Interviewer: The target is a metalloprotease from Curtobacterium, with this sequence: MHIVVRRSGGLAGTSRGWRVDTESRDDPDAWYDLVGALPREEPVRRRRVVPDDFTWTVTVARTTVTIPGSQLDGPWAALVRRVRDEGDPD

The starting minibinder is: SSVTAEELLKLFEEIAKAVKTEPPEQYADKLQLALIIFHHKVKGGEVPPQIKDETIKVLEIIKEKFKNLPPSYDEILQKLKSVIEDLKNQ

Modelled complex:
Amino acid sequence: MHIVVRRSGGLAGTSRGWRVDTESRDDPDAWYDLVGALPREEPVRRRRVVPDDFTWTVTVARTTVTIPGSQLDGPWAALVRRVRDEGDPD
Amino acid sequence: SSVTAEELLKLFEEIAKAVKTEPPEQYADKLQLALIIFHHKVKGGEVPPQIKDETIKVLEIIKEKFKNLPPSYDEILQKLKSVIEDLKNQ
């Protein structure tokens, strides 16, 4: 499956992306474990606005979730970190 | 921890109820991701034999709904067919 992570906004207003194909990796089982740990429900967005926050978009296959940087935690943060560390620039 | 085959069956049971009353936009993306993860478990021998028949039964109900949906859902219909076939041959 394809995973695409994009970060936008912040002070600089920049956009960066990373992508991975789980089938092209040395340990695809680890990727499927990360995706399988994601919550079934989308993250509950806090209504509080954080100035100059990043916006993360995470696409897993055809599912896209938008997460404020200040609310990026738990299994979503673990997936994002792995895609940034091991993925290709997009 | 990563989602189990039993937990994915529960999700498929929820979707099999939803196909009777809800438009496919409400569940199609969730279904596709669940099928991708579940198919990986089938190929890895991670689906307990005890849930095989119930899972096939539930996926057949969902498949029958998708046969009647527009061609934009054909990717999911083909995935349903492939998962059911591989699960039967497990």

Designer: Every structure and binding change here is a computational prediction, not an experimental observation.

Interviewer: The first round pairs E7S with I36L. The binder's E7, in helix 1, grazes target R40, and its I36, in helix 2, rests against target M1. What happens?

Designer: Predicted binding is greatly reduced, and the binder cannot be placed with confidence. Since the swaps come together, neither can be blamed alone.

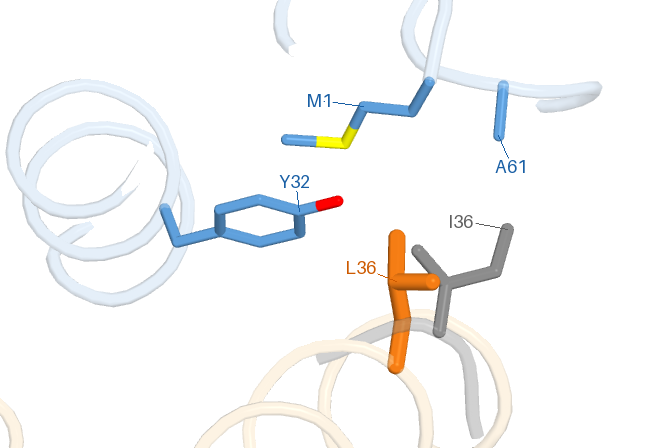
I36L near target M1, Y32 and A61, with the old side chain gray, the new one orange and target residues blue. The close-ups each come from a single predicted structure, whose polar contacts are dashed; the text counts only contacts that most of the models share.

Interviewer: What about E7P alone, at that light contact with target R40?

Designer: It is computed to be unfavorable, with no reliable pose. Proline lacks the backbone NH used in helical hydrogen bonds, so it may disturb helix 1.

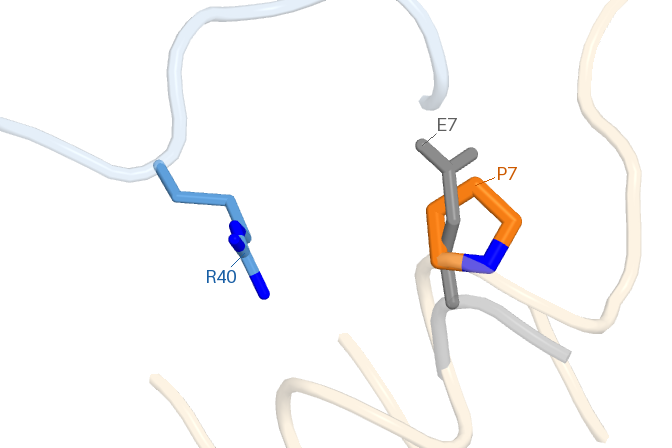
E7P beside target R40.

Interviewer: And E7D, which keeps the negative charge near target R40?

Designer: That variant is expected to be a much weaker binder, and its placement is uncertain. Charge alone seems insufficient. Aspartate is shorter than glutamate and, like proline, generally less suited to a helix.

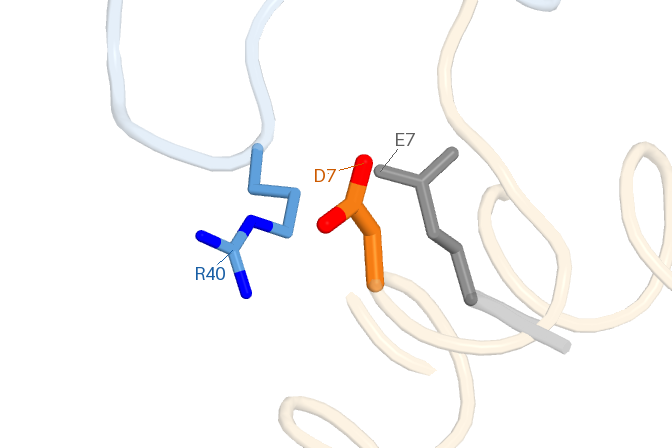
E7D beside target R40.

Interviewer: I36M changes the side chain lying against target M1. How does it fare?

Designer: The predicted effect is strongly negative, with no dependable arrangement of the complex. Both methionine and the earlier leucine lack isoleucine's branch near the backbone, so shape may matter, though leucine is never tried alone.

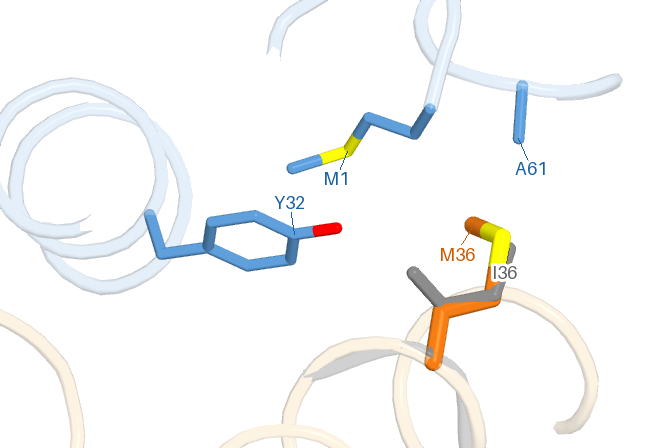
I36M laid onto the earlier design's pose, near target M1, Y32 and A61.

Interviewer: The binder's L33, in helix 2, sits lightly against target M1, V35, V60 and T63. What does L33Y do?

Designer: Predicted binding is sharply reduced. There is no trustworthy pose to inspect, but a larger ring with a polar hydroxyl may not fit this mostly nonpolar patch.

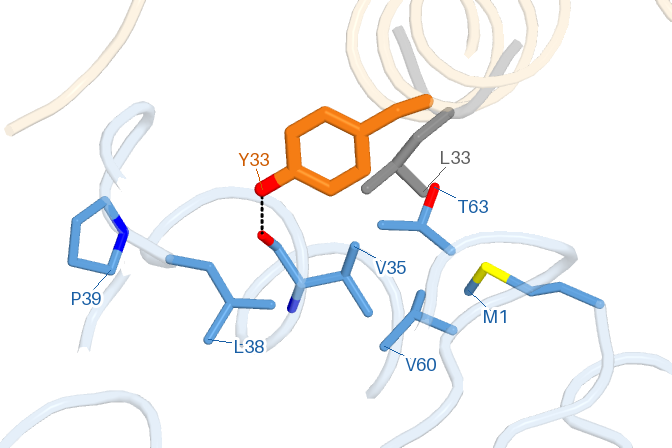
L33Y among target M1, V35, L38, P39, V60 and T63.

Interviewer: Next door, the binder's Q32 leans on target R62. What comes of Q32E?

Designer: Predicted binding is essentially unchanged, so the starting sequence remains the best design so far. Glutamate keeps the packing and adds a salt bridge to R62. The cost of stripping water from the charges may offset their attraction.

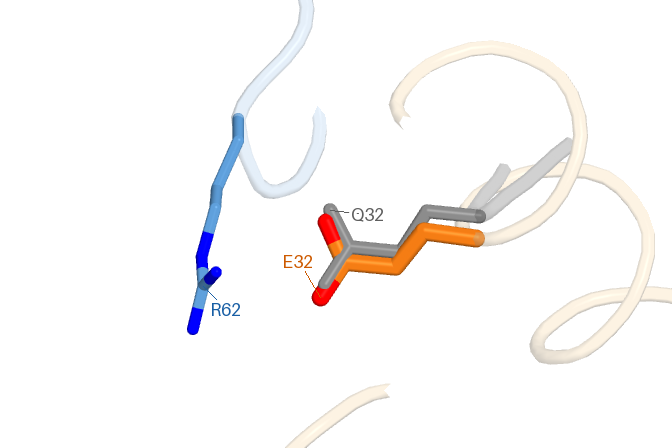
Q32E beside target R62.

Interviewer: S2, in the binder's opening loop, skims target Y32, D33, G36 and A37. How about S2N?

Designer: It is computed to be highly unfavorable, and no clear binding mode emerges. The larger amide might crowd the target helix, but such faint contacts don't settle the reason.

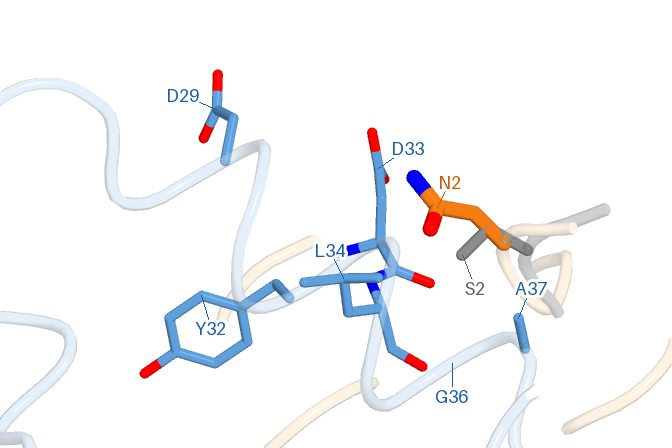
S2N laid onto the earlier design's pose, near target Y32, D33, G36 and A37.

Interviewer: The binder's H40, in helix 2, hydrogen-bonds to target D29 and lies against target Y32. What follows from H40M?

Designer: A far weaker binder is expected, with no convincing placement. Methionine offers nonpolar bulk but cannot reproduce histidine's hydrogen bond or flat ring, and either could matter.

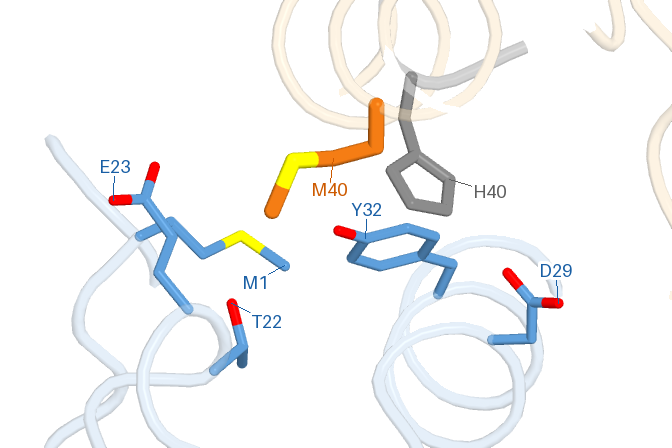
H40M near target M1, D29 and Y32.

Interviewer: The binder has its own D29, in helix 2, just within reach of target R62 and T63. What does D29F give?

Designer: A large negative predicted effect, and an unresolved pose. Removing a negative charge near R62 may be costly, as may making room for a ring.

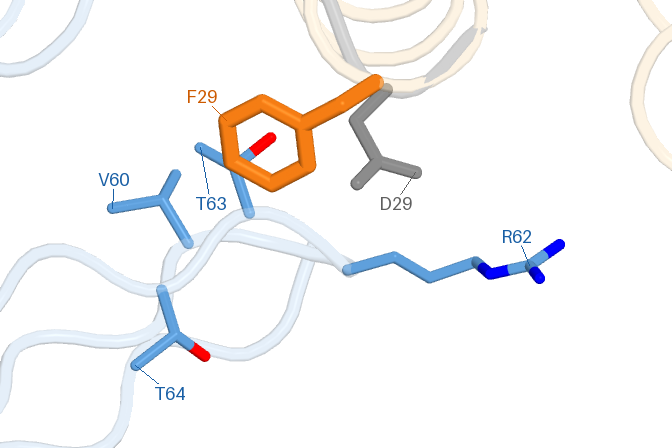
Binder swap D29F laid onto the earlier design's pose, near target V60, R62, T63 and T64.

Interviewer: L11, in the binder's helix 1, has no consistent contact with the target. What happens with L11E?

Designer: Predicted binding is improved, making this the best design so far. E11 forms a salt bridge with target R40, probably putting an unused position to work through complementary charge. Elsewhere, binder V3 gains packing against R40, and binder H40 against target D29.

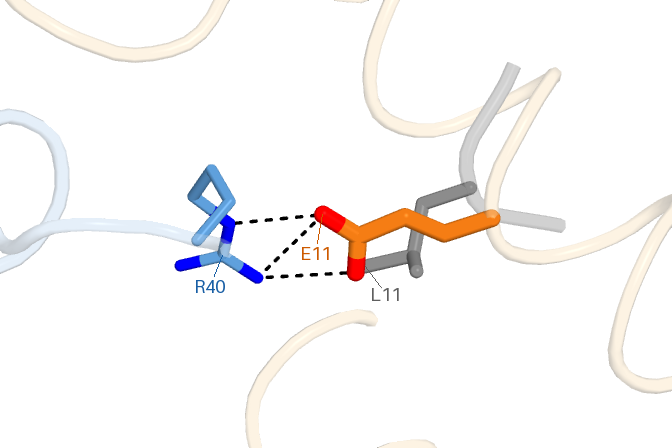
L11E beside target R40.

Interviewer: With E11 in place, the next round is G44K. This glycine in binder helix 2 makes no lasting target contact. What is the result?

Designer: The swap is computed to be strongly favorable and is carried forward. K44 lies against target D29 and forms a salt bridge with it, while binder H40 gives up its packing there but keeps its hydrogen bond. Lysine likely supplies the reach and charge this acidic spot suits, and it may also steady the helix.

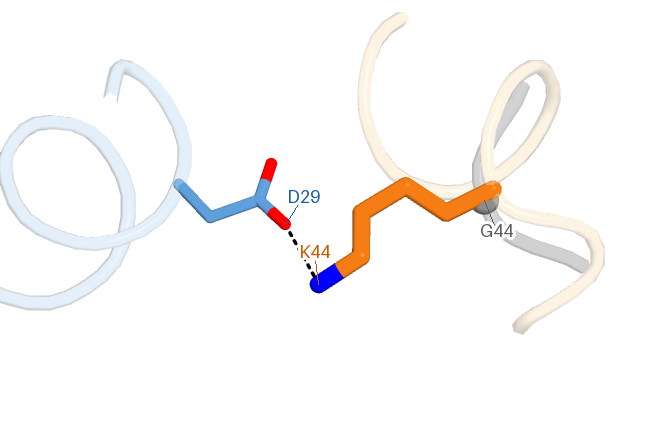
G44K beside target D29.

Interviewer: In this design, binder S2 nestles against target G36. How does S2Y compare?

Designer: Predicted binding is greatly reduced. Tyrosine rests on target D33 and A37 instead. Taken with the asparagine result, this suggests that a small side chain lets the loop sit close to the target helix.

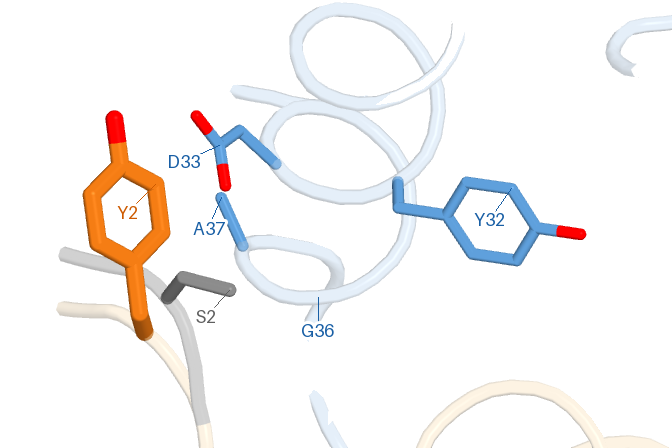
S2Y near target Y32, D33, G36 and A37.

Interviewer: E11N puts a neutral amide where the binder has its salt bridge to target R40. What does that do?

Designer: The predicted effect is strongly negative. Asparagine only brushes R40, supporting a need for glutamate's charge and reach. Binder S2 also loses its packing on target G36, and binder D29 loses the packing and salt bridge it now has with target R62. A bridge gained between binder E75 and R62 apparently doesn't compensate.

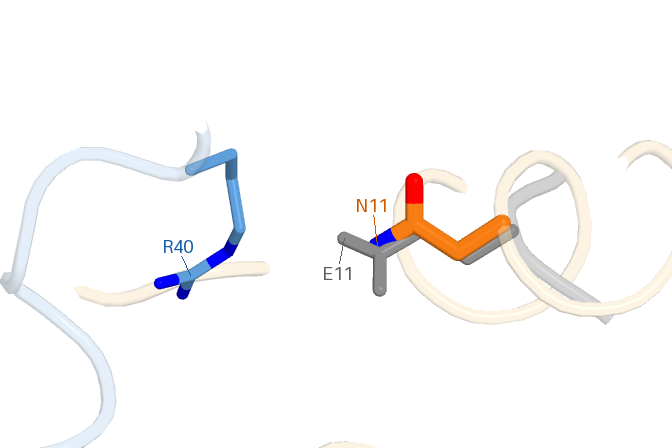
E11N beside target R40.

Interviewer: Now D29T with Q32F. Both binder residues lie against target R62, with D29 making a salt bridge and Q32 a hydrogen bond to its backbone. How does the pair fare?

Designer: It is expected to give a much weaker binder. T29 moves to target T63, and F32 to target A61 and T63. Binder V3 loses its backbone hydrogen bond to target G36, although new contacts appear with target D33 and R40. Letting go of R62 and disturbing the loop are plausible costs, but the swaps' effects cannot be separated.

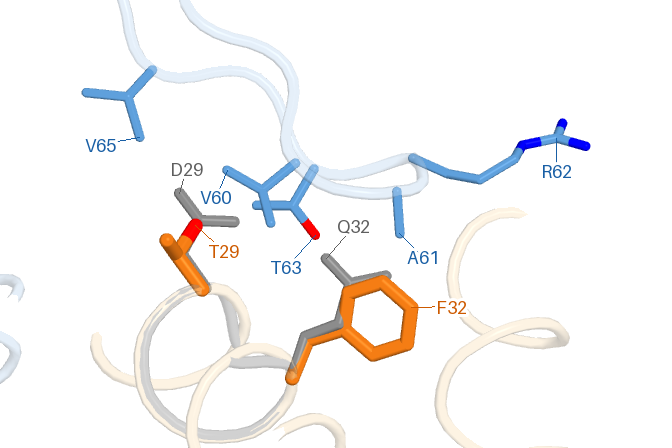
D29T and Q32F near target A61, R62 and T63, with the old binder laid onto the new pose.

Interviewer: What about H40I, at the histidine that bonds to target D29 and touches target Y32?

Designer: It is computed to be very unfavorable, leaving the binder without a reliable placement. Two nonpolar replacements now point the same way, suggesting that this site needs histidine's polar ring.

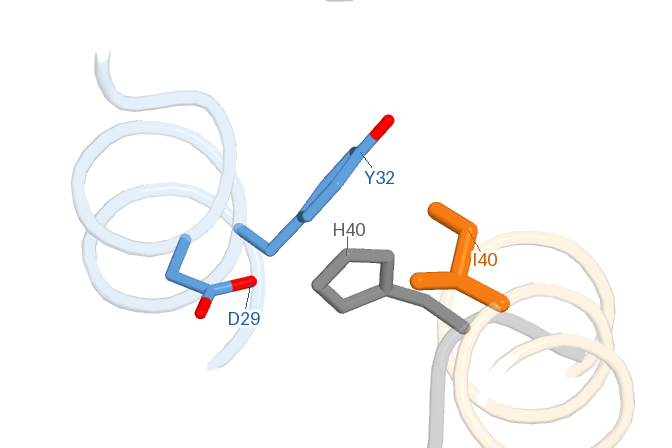
H40I near target D29 and Y32.

Interviewer: This round combines Q32W and I37L in helix 2. Binder Q32 has its packing and hydrogen bond with target R62, and binder I37 sits on target V35. What is predicted?

Designer: A stronger binder is expected, and both swaps join the best design so far. W32 lies against R62 without the hydrogen bond, while L37 covers target G36 as well as V35. R62 gains a salt bridge with binder E75 and loses the one with binder D29. Tryptophan's broad ring may suit arginine, and leucine may fit the target helix better, but neither swap can be credited alone.

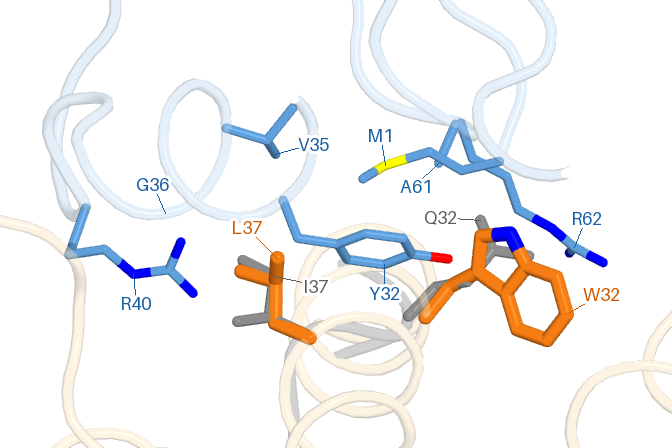
Q32W and I37L near target V35, G36 and R62.

Interviewer: E75D shortens the side chain in binder helix 4 that pairs with target R62. What is the effect?

Designer: Predicted binding stays about the same, and E75 is retained. Aspartate preserves the salt bridge, though binder I76 loses its packing against R62. Length seems fairly forgiving here.

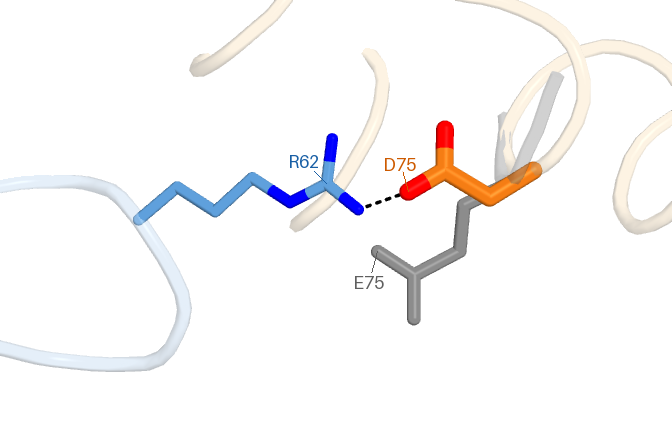
E75D beside target R62.

Interviewer: Binder D29 still rests against target R62. What happens with D29W?

Designer: The predicted effect is negative, so the swap is dropped. The binder shifts, and tryptophan hydrogen-bonds to the backbone of target P39 while touching target R40, E41, E42, V60, T63, V65 and W76. Despite further gains elsewhere, binder S2's packing and V3's hydrogen bond with target G36 are lost, along with binder I76's contact with R62. The bulky ring seems to find its contacts at the expense of a better overall fit.

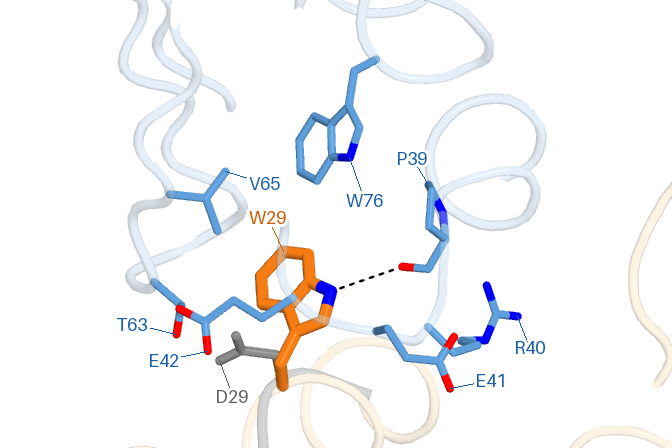
D29W near target P39, R40, E41, E42 and W76, with the old binder laid onto the new pose.

Interviewer: Which design comes out best overall?

Designer: The one carrying L11E, Q32W, I37L and G44K. Its predicted binding is greatly improved over the start, and its interface is modelled with confidence. Its sequence is: SSVTAEELLKEFEEIAKAVKTEPPEQYADKLWLALILFHHKVKKGEVPPQIKDETIKVLEIIKEKFKNLPPSYDEILQKLKSVIEDLKNQ

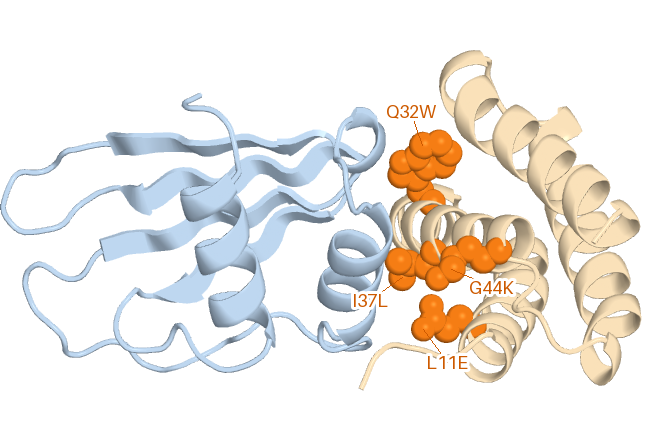
The whole final complex, with the target pale blue, the binder pale orange and side chains that differ from the start as orange spheres.

Interviewer: So what does this target want from a binder?

Designer: The predictions favor long, oppositely charged partners for two target residues: glutamate at binder position 11 for R40, and lysine at 44 for D29. Along binder helix 2, they favor histidine at 40 for target D29 and Y32, and aliphatic packing, with I36 against target M1 and Y32 and L37 against target V35 and G36.

Target R62 is surrounded by the binder's D29, W32, E75 and I76. Either acidic residue serves at 75, while the support for W32 and L37 applies only to the pair. In the binder's opening loop, a small S2 and the backbone hydrogen bond from V3 appear to keep it close to target G36.

The predictions argue against larger side chains at binder positions 2, 29 and 33, proline or aspartate at 7, asparagine at 11, methionine at 36 and nonpolar replacements at 40. An extra salt bridge or a wider spread of contacts does not by itself improve predicted binding. The favored additions are those that leave the existing fit largely intact.